A glutamate near the start of the target's first helix sits beside a patch of leucines, on a largely acidic face. The target is a phage protein, and the binder is an antibody Fv with VH and VL chains.

Target: MDEVLELLKLKLGISTSKRDIILENTIESVKVELKEMQGIELDLDNESHTAFLIDYAEFRYKGGEDIPRHLKWRLNNFYIKAGVKK

Starting design: VH: QVHLVQSGSELKKPGASVKVSCKASGYTDDFYYIKWVRQAPGQGLEWMGWIHRYYGLTAYAQGFTGRFVFSLDTSVDTAFLEISSLKTEDTGIYYCATAPQPRSPSSPRDRMHLGVWGRGTLVTVSS VL: QSVLTQPPSASGTPGQSVNISCSGSSSNIGRNHVYWYQQLPGTAPKLLIYRNNQRPSGVPDRFSGSKSDTSASLAISGLRSEDEADYYCATVGKERLQTLFGGGTKLTVL

Structure prediction before any mutation:
């Protein structure tokens, strides 16, 4: 969680802890969305999973609704690699 | 294995600039941070900050937010530390280090350790 | 002053065991893994222990690490003259994922 939060803060240009709770909630909401709606359970020891979580959380924090193409491609990689029904 | 090859010693006068390089080689491992560590003569290790390879983001220790700049040229996997307006207290050995991510996933990966170190670049600043 | 406190020196004779302590706080060692680095005279530091108690390939099993609450310890059993070095504990702080080094312990083997 600390690595994800601190990298997300740096991507967003946030230097204070005042938004930590909101950002942590955004990260957790993305994790829940991926698990419940996409059947994807992230492994935070895997850097590509961590990077995906950061980019997706940035997208949601900025008010994003339609998932960008580059995130859709990375979602598809999870399905292919896992070979597991969602 | 990732190997870190640092540029050679530098002798500078106060007010000059120096640019230390740290070339990463070895294509069987990945790495995500290049961390910079200073060691003044006879002193301990001092974290200066890091640069993230994927994002290009940087972080600096409080005492290193001014005259110290990290950069990365991903085309040659070389990190740089540039120190401007050199002072005599900048004299020391400057290390780069990283956490290689081996191909074998037998245990949880750790991106935060300093598993591979360059040999260090001695920067001497004297009038 | 270092955020992580180590004794400035330690000593032992060949064959003895020594422990090097590392004291931190709930905001650093209490939240994150501890690492140990060995620095032989005139050389770059070398990773000795990662993730509290894990040894990289090539590090002998006479080196062991432990962590309890807000402190950590490096144990060296069967001391050898080549173990004479500076030893640093480290952890990661939350803010900027900073690496927090201890002040170092100079180990002398007599």

Every structure and binding outcome here is a computer prediction, with nothing measured at the bench. Numbering is sequential along each chain. Antibody residues carry VH or VL, and all others belong to the target.

## VH His52→Leu

VH His52, in CDR-H2, rests against Leu7. Is predicted binding impaired by a swap to leucine?

Not at all; it is greatly enhanced, and this mutant becomes the running best. Leucine keeps the contact, and its nonpolar side chain probably suits Leu7 better. Nearby, VH Phe31 settles against Leu7 and Glu47, VH Tyr32 leaves Glu47, and VH Asp29 moves close to it.

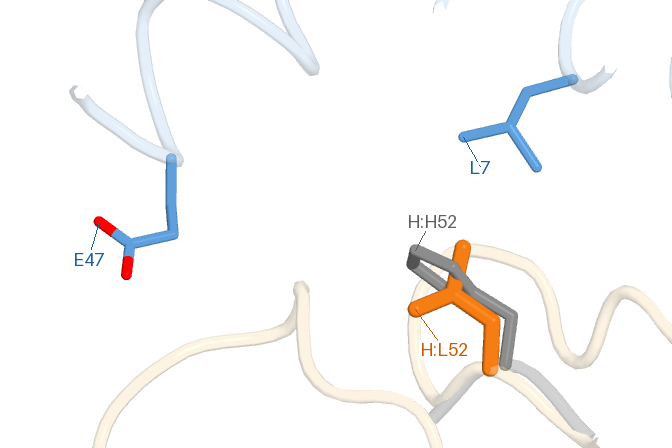
VH His52→Leu with Leu7 and Glu47, showing the old side chain in gray, the new in orange and target residues in blue. In every panel, a dashed line is a polar contact in that particular model; some don't hold up in repeat predictions, and the text doesn't count them.

## VH Arg109→Tyr

VH Arg109, in CDR-H3, touches Asp45 and forms a salt bridge with Glu47. Is the tyrosine mutant an improvement over the running best?

No, it is predicted to be on par, and arginine stays. Tyrosine still touches Asp45, while VH Arg103 takes over the bridge to Glu47, which may offset the loss.

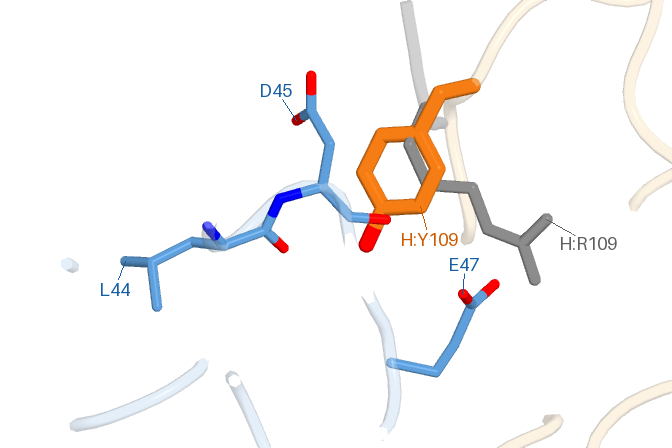
VH Arg109→Tyr with Leu44, Asp45 and Glu47.

## VH Phe31→Asn

VH Phe31, in CDR-H1, lies against Leu7, Glu47, Thr50, Ala51 and Ile54. How does a swap to asparagine affect the bound state?

The modelled complex is strongly destabilised. Asparagine touches Glu47 and hydrogen-bonds to its backbone but gives up the rest. That bond seems a poor substitute for a ring covering nonpolar surface.

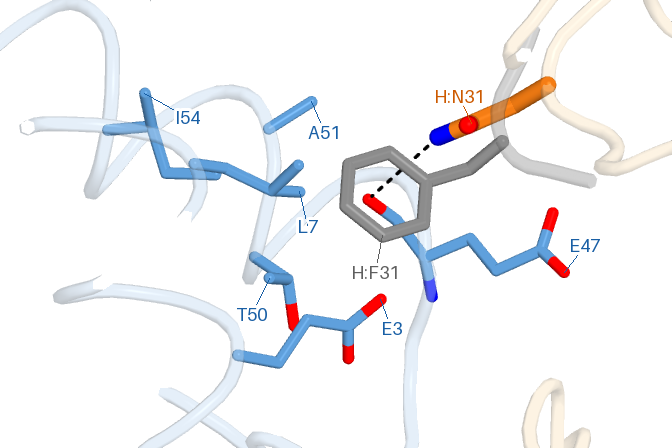
VH Phe31→Asn with Glu3, Leu7, Glu47, Thr50, Ala51 and Ile54.

## VL Leu97→Pro

VL Leu97, in CDR-L3, nestles against Asp2, Glu3, Glu6 and Leu7. Would you agree that proline makes a better binder?

Disagree; it is predicted to bind far worse, with no reliable placement on the target. Proline has less reach and may also distort the loop.

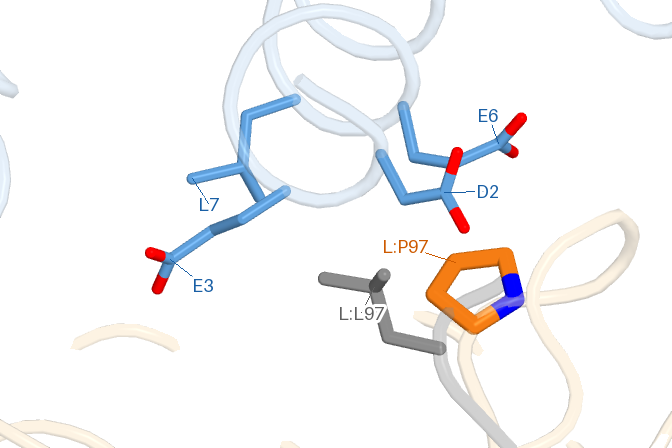
VL Leu97→Pro, overlaid on the earlier design's pose, with Asp2, Glu3, Glu6 and Leu7.

## VL Leu97→Phe

Is predicted binding impaired when the same leucine, lying along the target's first helix, becomes phenylalanine?

Yes, severely, and the binding position is uncertain. Hydrophobicity alone appears insufficient, perhaps because the ring is too bulky for this spot.

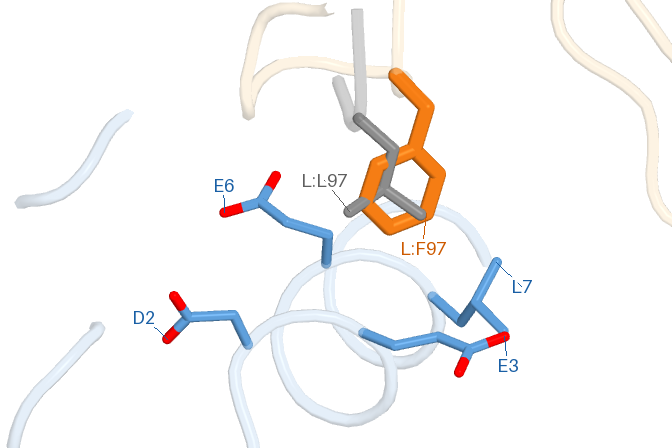
VL Leu97→Phe with Asp2, Glu3, Glu6 and Leu7.

## VH Tyr55→Asp

In the running best, VH Tyr55 of CDR-H2 leans on Lys11. Is aspartate an improvement?

No, the prediction is a large step backward, with no dependable pose. Although aspartate might pair with Lys11, it removes the ring and could be repelled by the target's nearby Asp55.

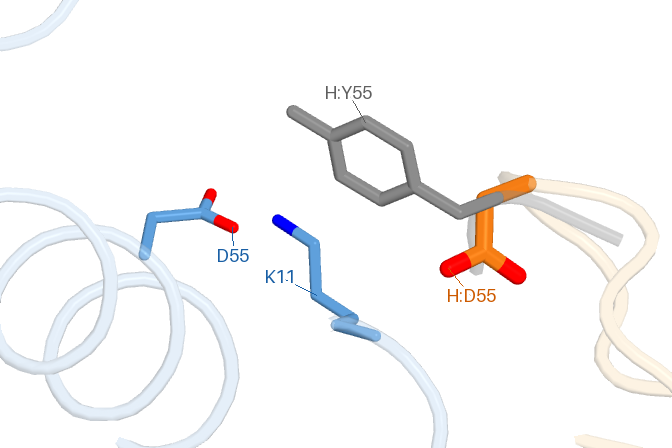
VH Tyr55→Asp, overlaid on the earlier design's pose, with the target's Lys11 and Asp55.

## VL Leu97→Gly

What happens to the bound state if VL Leu97, the side chain touching Asp2, Glu3, Glu6 and Leu7, gives way to glycine?

It is predicted to be heavily destabilised, again without a trustworthy pose. Together with proline and phenylalanine, this suggests that leucine's particular size and shape matter.

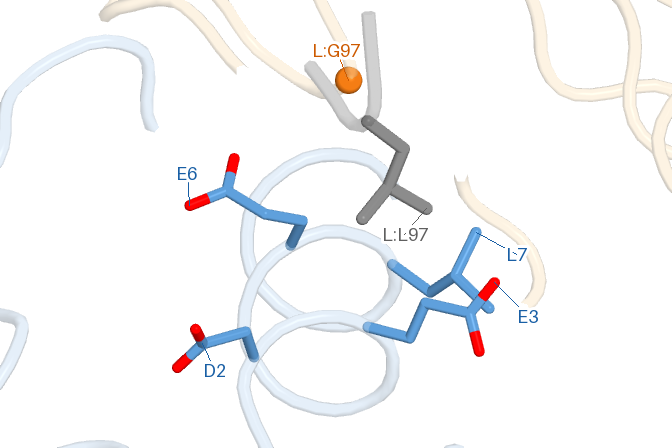
VL Leu97→Gly with Asp2, Glu3, Glu6 and Leu7.

## VH Arg111→Val

VH Arg111, in CDR-H3, forms a salt bridge with Glu3 and hydrogen-bonds to Thr50 and the backbones of Leu44 and Asp45. Would you agree that the valine mutant binds better?

Disagree; its computed binding is far worse. Valine only grazes Glu3 and Glu47. VH Arg109 picks up a bridge to Glu3, but that apparently cannot replace the whole network.

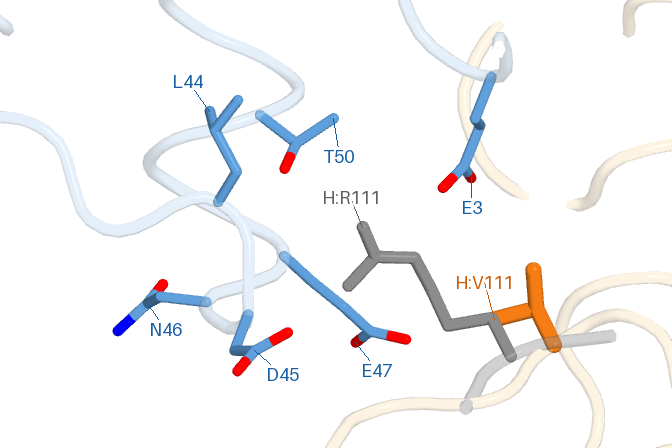
VH Arg111→Val with Glu3, Leu44, Asp45, Asn46, Glu47 and Thr50.

## VH Asp29→Ser

VH Asp29, in CDR-H1, touches the similarly charged Glu47. Is predicted binding impaired by a swap to serine?

No, it is enhanced, and this mutant becomes the running best. Serine hydrogen-bonds to Glu47, so a likely repulsion turns into an attraction.

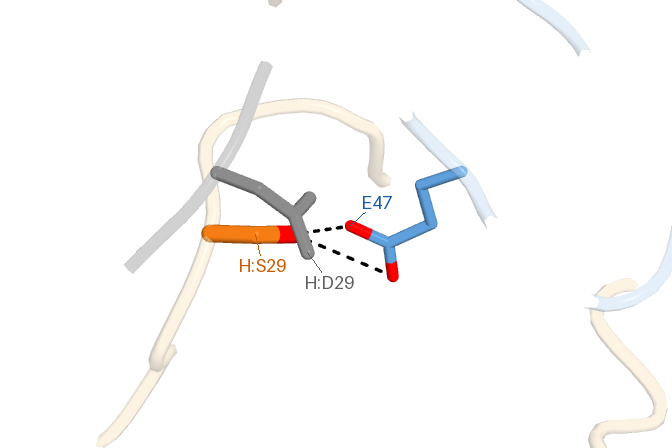
VH Asp29→Ser with Glu47.

## VH Arg111→Gln

VH Arg111 still links Glu3, Thr50 and the Leu44–Asp45 backbone. Does glutamine improve on the running best?

No, it is a major step backward in the prediction. Glutamine merely brushes Glu3 and Glu47, and VH Ser29 loses its new hydrogen bond. Polarity seems inadequate without arginine's reach and charge.

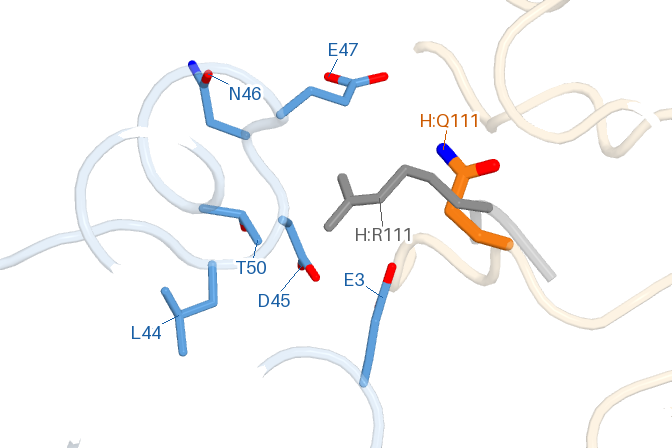
VH Arg111→Gln with Glu3, Leu44, Asp45, Asn46, Glu47 and Thr50.

## VL Arg31→Ser

VL Arg31, in CDR-L1, forms a salt bridge with Asp2. How would you characterise the effect of serine on the bound state?

The modelled complex is destabilised. Serine makes no lasting contact, and VL Lys94 also loses a bridge to Glu6. Charge pairing along this acidic edge probably helps hold VL in place.

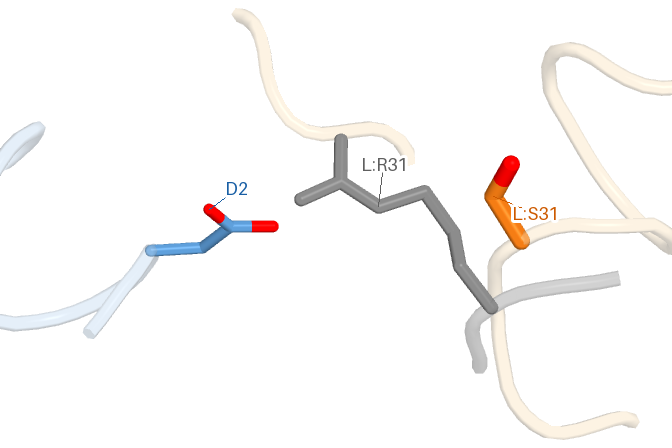
VL Arg31→Ser with Asp2.

## VH His113→Gly

VH His113, in CDR-H3, has no steady contact with the target. Would you agree that glycine makes a better binder?

Agree; it is predicted to bind better and becomes the running best. Glycine makes no steady contact either, but Asp45 gains a touch from VH Pro108, a backbone hydrogen bond with VH Arg109 and a salt bridge with VL Arg51. Glycine may let the loop settle differently.

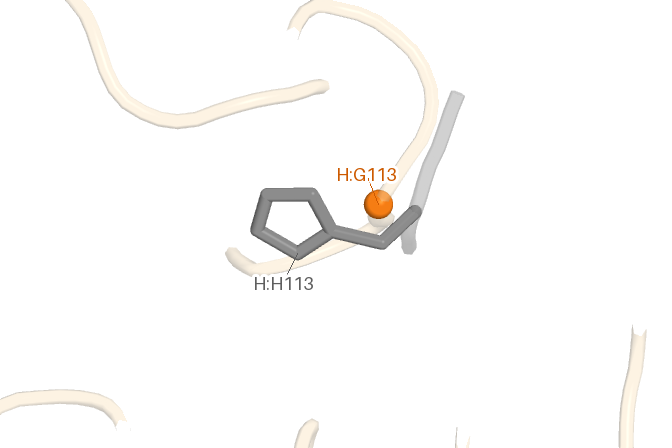
VH His113→Gly, with no target residue close enough to be drawn.

## VH Tyr33→Asp

VH Tyr33, in CDR-H1, hydrogen-bonds to Glu3. Is predicted binding impaired by aspartate here?

Yes, greatly. Aspartate has no steady partner, and VH Pro108 and VH Arg109 lose their new contacts with Asp45. The side chain is probably too short, and its charge is unsuited to Glu3.

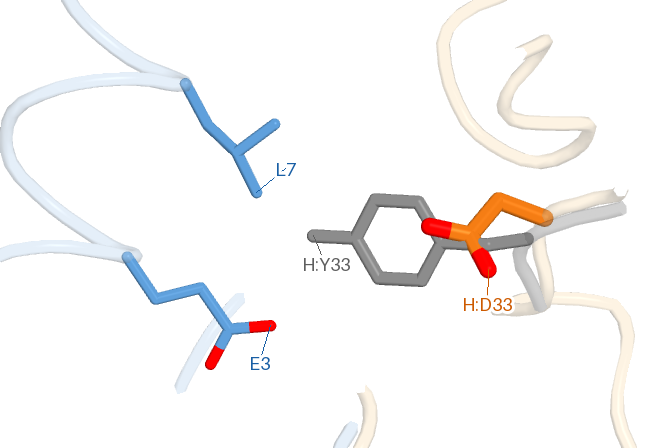
VH Tyr33→Asp with Glu3 and Leu7.

## VH Tyr33→Ser

Serine, like the tyrosine that bonds to Glu3, carries a hydroxyl. Is this mutant an improvement?

No, it is predicted to fall far behind. Serine makes no stable contact, and VH Tyr55 loses its hydrogen bonds. Since a neutral residue also fares badly, tyrosine's length and bulk seem to matter.

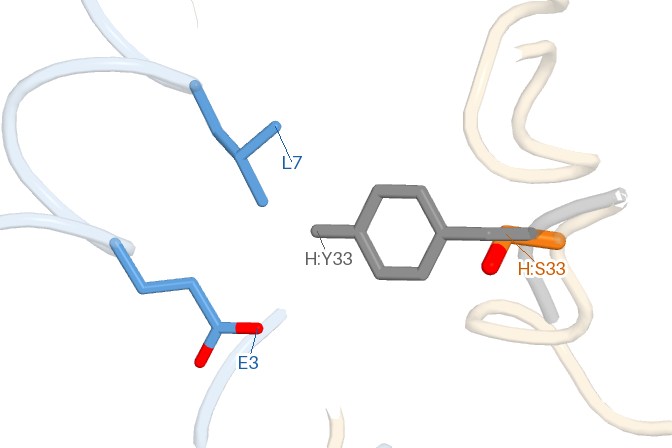
VH Tyr33→Ser with Glu3 and Leu7.

## VH Phe31→Asp

VH Phe31 now rests against Leu7, Glu47 and Ala51. What does aspartate do to the bound state?

It sharply destabilises the modelled complex. Aspartate touches only Glu47, placing like charges together, and VH Arg111 lets go of the Leu44–Asp45 backbone. As with asparagine, losing the ring is the likely cost, here with repulsion added.

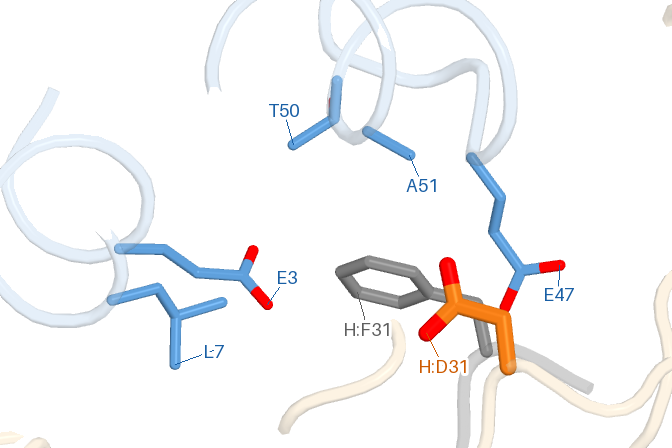
VH Phe31→Asp with Glu3, Leu7, Glu47, Thr50 and Ala51.

## VH Arg111→Tyr

VH Arg111 holds Glu3, Thr50 and the Leu44–Asp45 backbone, and also touches Glu47. Would you agree that the tyrosine mutant binds better?

Disagree; it is expected to bind worse. The ring lies against Glu3 but, like valine and glutamine, reproduces neither the salt bridge nor the hydrogen bonds, which probably explains the decline.

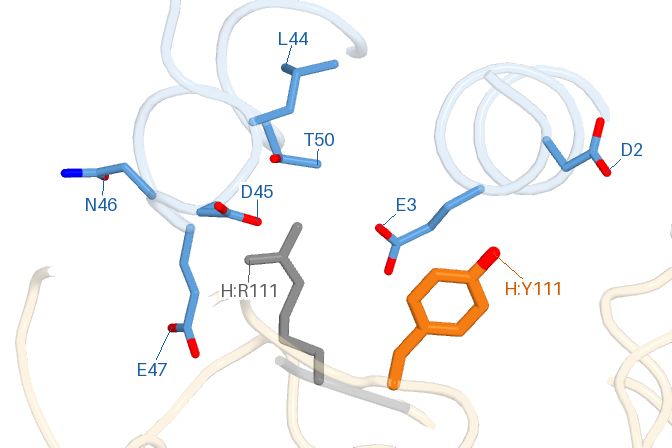
VH Arg111→Tyr with Asp2, Glu3, Leu44, Asp45, Asn46, Glu47 and Thr50.

## VH Tyr55→Phe

VH Tyr55 now touches Lys11, Ile54 and Asp55, hydrogen-bonding to Asp55 and the Ala51 backbone. Is predicted binding impaired by phenylalanine?

No, it is preserved, though with no gain tyrosine stays. Phenylalanine touches all these residues without the hydrogen bonds. Given the aspartate result, the ring appears to matter more than the hydroxyl.

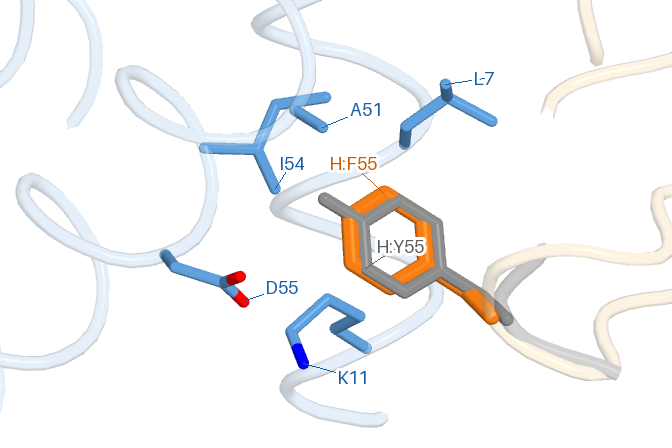
VH Tyr55→Phe with the target's Leu7, Lys11, Ala51, Ile54 and Asp55.

## What the predictions favor

The best design carries VH His52→Leu, VH Asp29→Ser and VH His113→Gly. It is predicted to bind far better than the start, with a confidently modelled interface.

Final design: VH: QVHLVQSGSELKKPGASVKVSCKASGYTSDFYYIKWVRQAPGQGLEWMGWILRYYGLTAYAQGFTGRFVFSLDTSVDTAFLEISSLKTEDTGIYYCATAPQPRSPSSPRDRMGLGVWGRGTLVTVSS VL: QSVLTQPPSASGTPGQSVNISCSGSSSNIGRNHVYWYQQLPGTAPKLLIYRNNQRPSGVPDRFSGSKSDTSASLAISGLRSEDEADYYCATVGKERLQTLFGGGTKLTVL

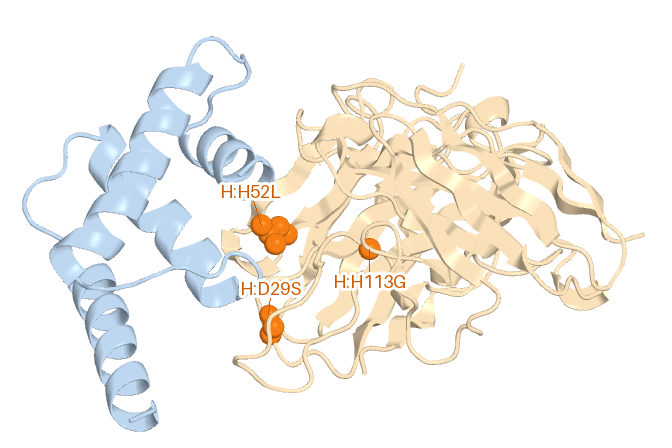
The whole final complex, with the target in pale blue, the binder in pale orange and side chains that differ from the start as orange spheres.

The predictions favor nonpolar cover around Leu7: leucine at VH 52 and VL 97, and phenylalanine at VH 31. An aromatic ring at VH 55, with or without a hydroxyl, suits the surface around Lys11 and Ile54.

The surrounding acids favor long side chains that donate hydrogen bonds. VH Arg111 and VH Tyr33 hold Glu3, with the arginine also reaching Thr50 and the Leu44–Asp45 backbone, while VL Arg31 pairs with Asp2. Neutral serine at VH 29 suits Glu47, and glycine at VH 113 appears to help CDR-H3 meet Asp45.

The predictions argue against placing acidic side chains beside the target's own, shortening the residues that reach Glu3 or Asp2, trading the rings at VH 31 or VH 55 for small polar groups, and changing the shape of VL Leu97.